# Design review: a minibinder against Brevibacterium pyridoxamine 5'-phosphate oxidase

The surface covered on Brevibacterium pyridoxamine 5'-phosphate oxidase consisted mostly of β-strands, with hydrophobic and charged side chains interspersed and loops at the margins. A 63-residue minibinder laid two helices across it.

Target sequence: MQSLTEAESLEFLDAPRLGRLVTVIAGEPYIFPVNYVLDTTAADLGTLYIRTAPGDKLFAATVTRVAAFEVDEITESGASSVIARGRTRVVEAADELAKVEAAGLVPWIAAWKPTVIAVDLHRISGRRFLFGPAPDHGEAEVPG

Starting binder: MTPGQQFRRAAKAIRDDFLRRAHEALARAGEGGLEDALDRLERLMDRRMDRMYEAMLEIRRAQ

Co-folded model of the target and the binder:
Amino acid sequence: MQSLTEAESLEFLDAPRLGRLVTVIAGEPYIFPVNYVLDTTAADLGTLYIRTAPGDKLFAATVTRVAAFEVDEITESGASSVIARGRTRVVEAADELAKVEAAGLVPWIAAWKPTVIAVDLHRISGRRFLFGPAPDHGEAEVPG
Amino acid sequence: MTPGQQFRRAAKAIRDDFLRRAHEALARAGEGGLEDALDRLERLMDRRMDRMYEAMLEIRRAQ
């Protein structure tokens, strides 16, 4: 089991993947599978952008103002996972909305105007392992 | 199935079991604010990687 650096974790997150936004509302956990884009041009760890549908419970994540986020990749040859934490907000500024559209957050023709949620990241970590030949038969390194 | 296919199937099942375990973890954790609840959920998400790694080791031993 390998720990990813912050840079490796951000690079993993920056690839097109399906993510999970996780929050708690009134004592109940919510997990929202979401498409997203990452903007790493800010000074911090970056900002995730997520579109919601009208009436989507995902909008309630902005009420809590904090969420966790997870992305994984599971293949026949191993697994990788990145977990992040950030502050949630609704994107209202026209220039920020234009940036999100230019980044290609789910380019589809819709009859409604979805809300864009931002998650300003302040914590990220990642882990990875490979399913392949061990250096020694029957032994494995277990970091923890 | 190949061992790699067995691993991928087992790992995806472990990943998909998160919501049920999240409810159990919050019920046992008791009080605390939103940040504390999210800390517990993040630890649960991270622990899925440990379970996937253990499943890999079990599959390798069976080969």

All structures were modelled, and every effect on binding was predicted from them rather than measured. Each step mutated the current lead, initially the starting binder, and was compared with it.

## The aromatic patch

The first step evaluated F7→P/M56→V, and the result was predicted to be a far looser binder than the current lead. Binder F7 had rested against target G78, F129 and F131, whereas proline reached only F131. Binder V56 retained the methionine's partners, target F129 and F131. Proline probably disturbed the first helix, although the two mutations were not separated. Neither was kept.

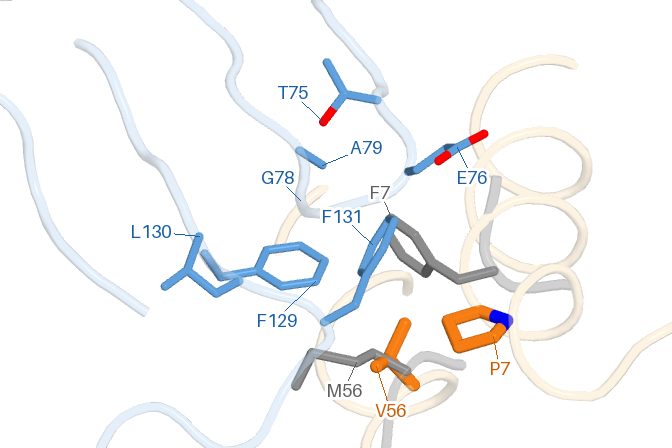
F7→P/M56→V near target G78, F129 and F131, with old side chains in gray, new ones in orange and target residues in blue. Only one of the repeated predictions is pictured each time, with dashes for its possible hydrogen bonds; the text follows the consensus of the predictions, so the two can differ.

F7→Q in the binder was predicted to be on par with the current lead. The pose shifted, and glutamine left the target's phenylalanines to touch E76 and hydrogen-bond to the T75 backbone. These polar contacts may have offset the lost ring. The lead retained F7.

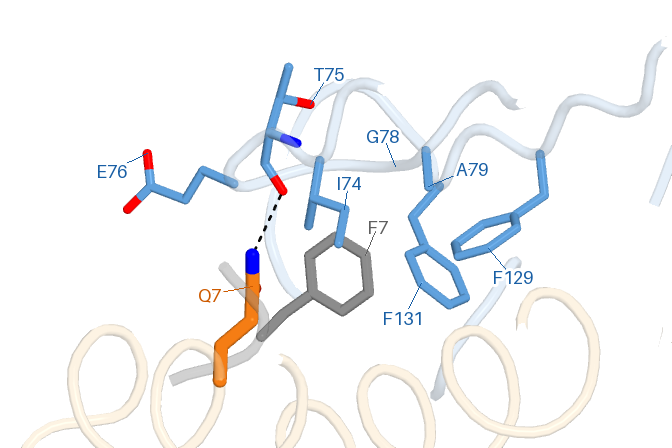
F7→Q beside target T75, E76, F129 and F131.

## The central strands and their flanks

Taken as a pair, R8→L/M45→H was expected to bind more tightly than the current lead. Binder L8 stayed against target I74, T75 and E76, giving up the arginine's salt bridge to E76. Binder M45 had touched target V22, E70 and I83; histidine left V22 but added hydrogen bonds to target E70 and S81. Satisfying those polar groups plausibly helped, though neither mutation was tested alone. Both were carried forward.

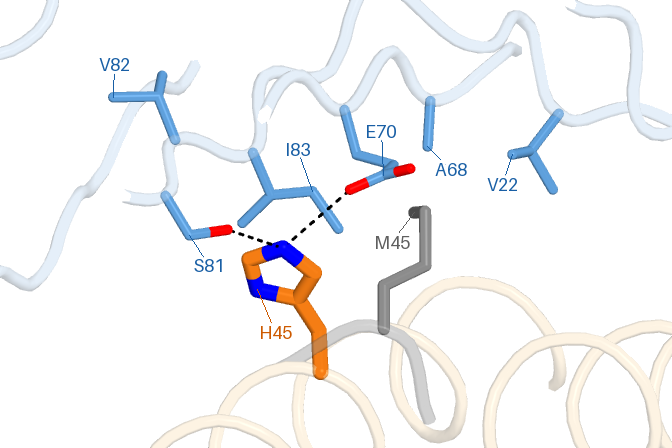
M45→H among target V22, E70, S81 and I83.

Here L26→R sharply lowered predicted binding. Binder L26 had nestled among target V22, V24, P29 and I31, while the arginine variant could not be placed reliably. With no new contacts to inspect, the cost of burying a charge in this nonpolar patch remained an inference. Leucine stayed.

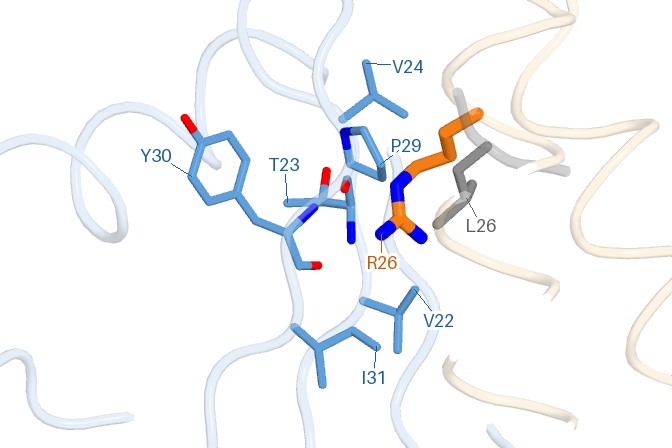
L26→R at target V22, V24, P29 and I31.

The next step evaluated L8→K, which was modelled to bind about as tightly as the current lead. Lysine still lay along target T75 and E76 but no longer reached I74. The position appeared to tolerate a charged tip on a long side chain, and the lead kept L8.

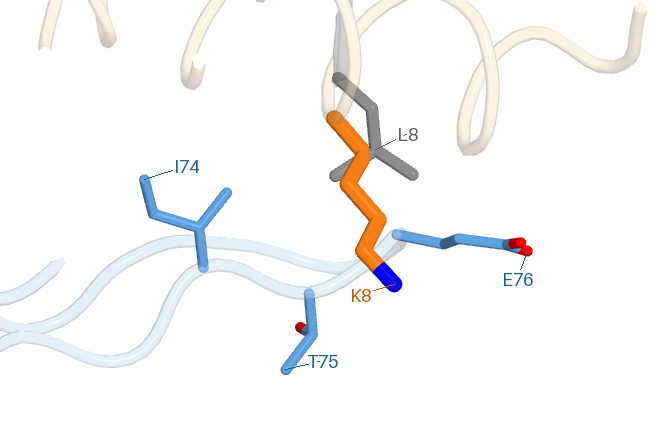
L8→K alongside target I74, T75 and E76.

## Along the second helix

E35→W gave what was likely a poorer binder than the current lead, according to the prediction. Binder E35 had touched target V66 and made a backbone hydrogen bond with R85. Tryptophan spread over target V66, R85 and H122 without that bond. Its bulk apparently did not compensate for removing an acid beside an arginine, and it was dropped.

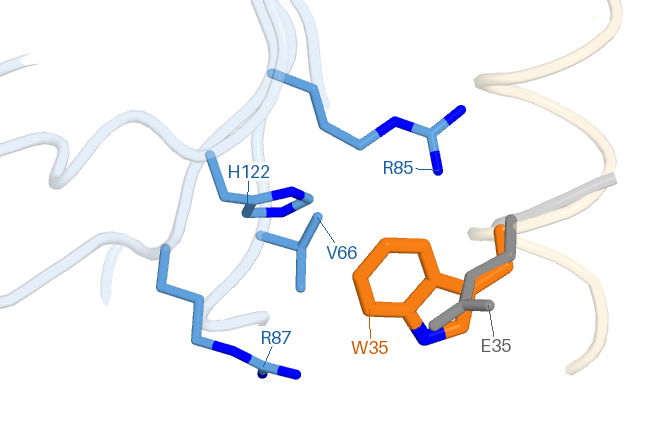
E35→W near target V66, R85 and H122.

Taken alone, the M52→K variant was expected to bind less tightly than the current lead. Binder M52 had spanned target I74 and F129, but lysine found no lasting partner and the pose moved. A charged group probably suited that hydrophobic gap poorly, and methionine was retained.

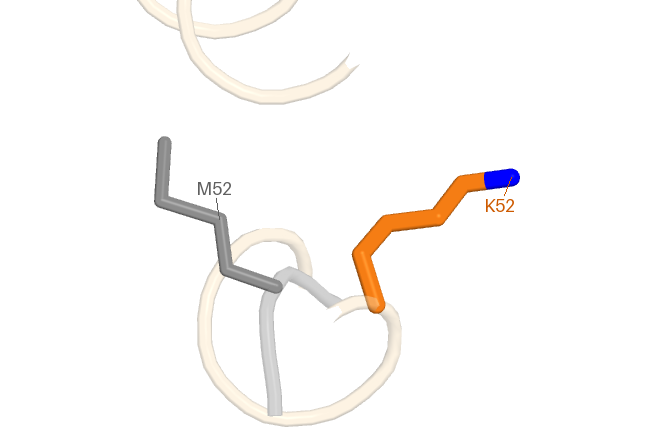
M52→K, with the old binder superimposed on the new pose.

## The binder's loop and the ends of the second helix

Here E31→R/R60→L kept predicted binding steady. Binder E31 had touched target V24, A26 and G27 and hydrogen-bonded to the A26 backbone, whereas arginine made no persistent contact. Binder L60 lay against target F131 and G132, without the bond that R60 had made to the G132 backbone. These peripheral hydrogen bonds seemed dispensable, although new contacts elsewhere may have compensated. The pair was not adopted.

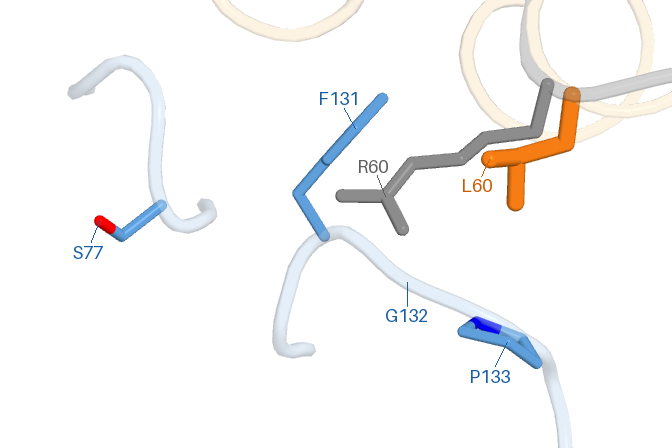
R60→L beside target F131 and G132.

With L34→M under evaluation, the computed binding was about as tight as the current lead's. Methionine preserved the leucine's contacts with target V24 and V66 and extended to T64. Either hydrophobic side chain appeared adequate, and the lead kept L34.

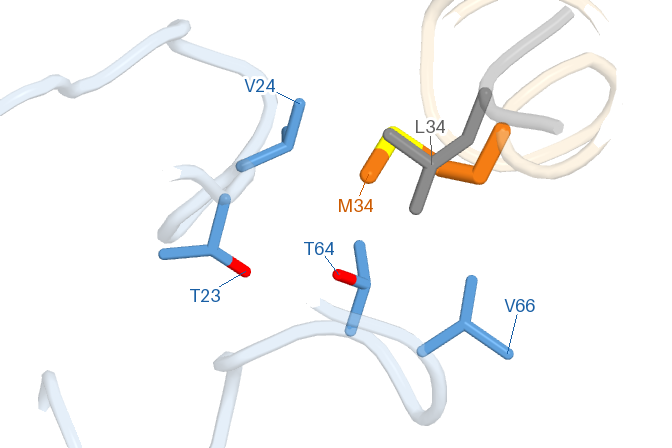
L34→M among target V24, T64 and V66.

E35→Q in the binder was predicted to give poorer binding than the current lead. Glutamine hydrogen-bonded to target R85 but lost the contact with V66. Because this similarly sized amide fell short, as tryptophan had, the negative charge probably mattered. Glutamate stayed.

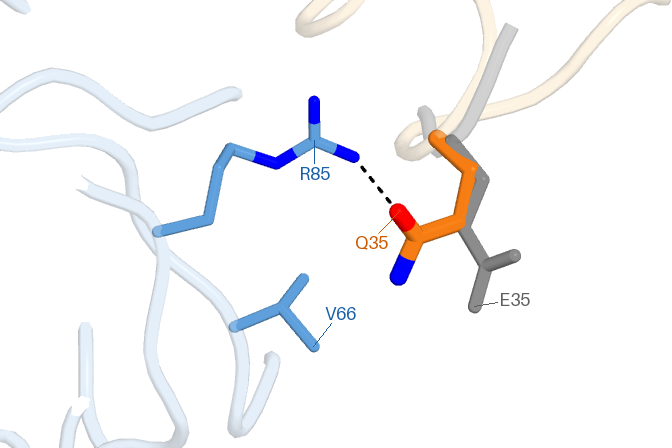
E35→Q next to target V66 and R85.

## Along the first helix

Taken together, A11→L/L26→M was expected to bind far less tightly than the current lead. Binder L11 kept the alanine's contact with target I74 and added F131. Binder M26 still met target V22, V24 and P29 but exchanged I31 for T23. Crowding at position 11 or a poorer fit at 26 was possible, but the contacts did not explain so large a drop. Both mutations were discarded.

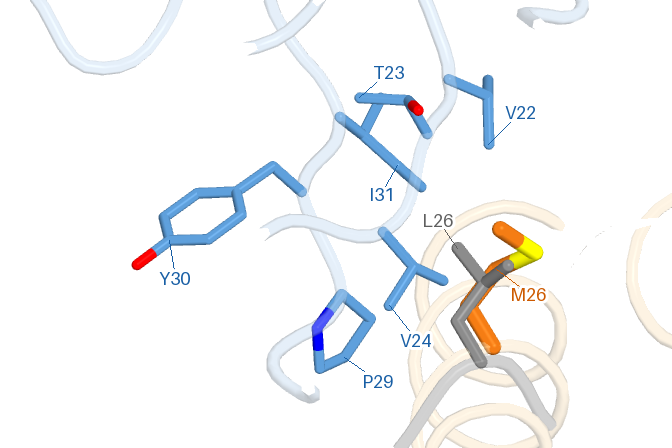
L26→M at target V22, T23, V24, P29 and I31.

Here G4→R/R15→E left modelled binding about level. Binder G4 had only grazed target E76, while arginine hydrogen-bonded to the backbones of target E76, F131 and G132. Binder R15 had paired with target D72 while sitting near the like-charged R20. Glutamate reversed that arrangement, pairing with target R20 but approaching the acidic E70 and D72. Either charge thus seemed to bring both attraction and repulsion. The lead was unchanged.

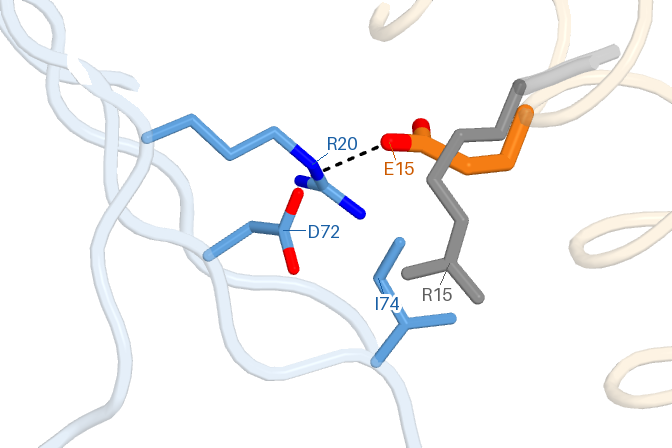
R15→E near target R20, D72 and I74.

The following step evaluated L19→E/H23→W, and the result was a looser predicted binder than the current lead. Binder E19 formed a salt bridge with target R20, which leucine had simply leaned against. Binder W23 extended the histidine's contact with target P29 to Y30 and I31. These local gains did not explain the decline, though contacts were lost elsewhere, including that between binder E35 and target V66. The pair was set aside.

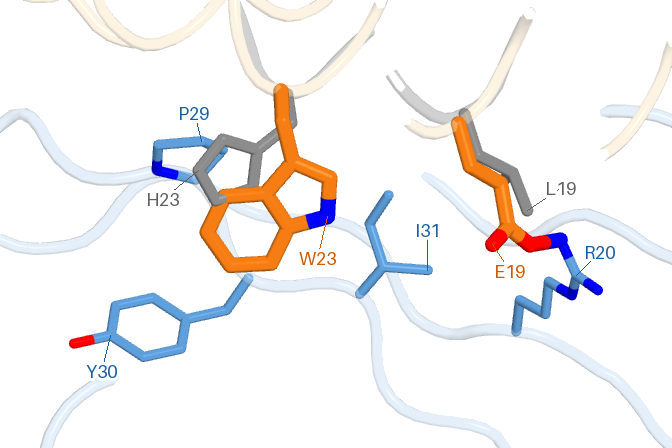
L19→E/H23→W beside target R20, P29, Y30 and I31.

## The strands beneath the second helix

R48→M gave what was likely a better binder than the current lead, as modelled. Binder R48 had formed a salt bridge with target D72 and a hydrogen bond with S81, whereas methionine only brushed target E70 and S81. The contacts alone did not account for the gain. Arginine may have cost more to strip of water than its bonds repaid, or been repelled by target R20, its neighbor in the starting model. M48 was carried forward.

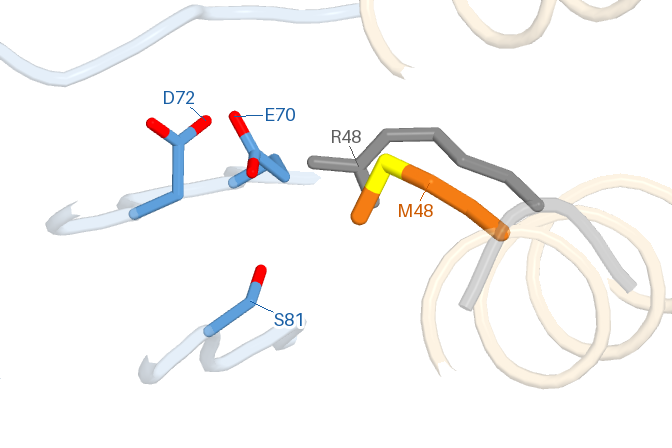
R48→M near target E70, D72 and S81.

Taken as a pair, Y53→V/M56→I was expected to bind about as tightly as the current lead. Binder V53 touched target M1 and F129 just as tyrosine had, while binder I56 kept target F131 but lost F129. This edge seemed to accept more compact hydrophobic residues, with no evident benefit, and the pair was not kept.

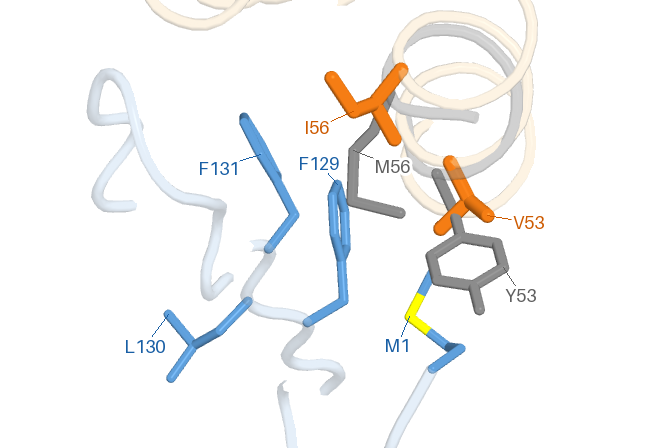
Y53→V/M56→I beside target M1, F129 and F131.

Here E35→L/L38→E lowered predicted binding. Binder E35 had touched target V66 and formed a salt bridge with R85, but leucine held no stable contact. Binder L38 had covered target V66, A67 and R85, of which glutamate reached only R85. The salt bridge from binder D39 to target R85 also disappeared. The acid and the hydrophobic residue apparently could not trade places, though their separate effects were unresolved. The swap was dropped.

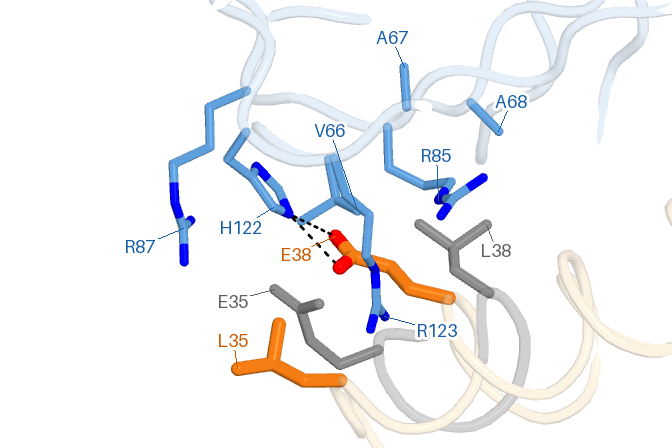
E35→L/L38→E near target V66, A67 and R85.

## The whole interface

The best design carried R8→L/M45→H/R48→M and was predicted to bind far better than the start, with a confidently modelled interface.

Final binder: MTPGQQFLRAAKAIRDDFLRRAHEALARAGEGGLEDALDRLERLHDRMMDRMYEAMLEIRRAQ

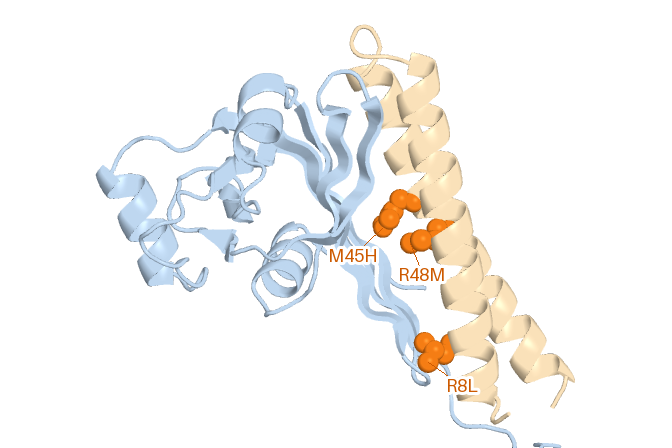
The final complex, with the target in pale blue, the binder in pale orange and the side chains that differ from the start as orange spheres.

The predictions favored hydrophobic side chains at both ends of the site. Binder L26 sat against target V22 and P29, with binder L38 over target V66 and A67. At the other end, binder F7, M49, M52, Y53 and M56 surrounded target F129. Between them, the preferred combination was a hydrogen-bonding histidine at binder position 45, facing target S81, and an uncharged methionine at 48. The histidine's benefit was seen only together with L8, a position that also accepted lysine.

Along the target's basic edge of R85, R123 and R127, the best model placed binder acids E35, D39, E42, D46 and D50. Only E35 was varied, and every variant lacking it fared worse.

The predictions argued against positive charge at binder positions 26 and 52 and, less certainly, against proline within the first helix. They also disfavored the pairs A11→L/L26→M and L19→E/H23→W. Binder positions 4, 7, 15, 31, 34, 53, 56 and 60 tolerated some substitution, but extra contacts there brought no predicted improvement.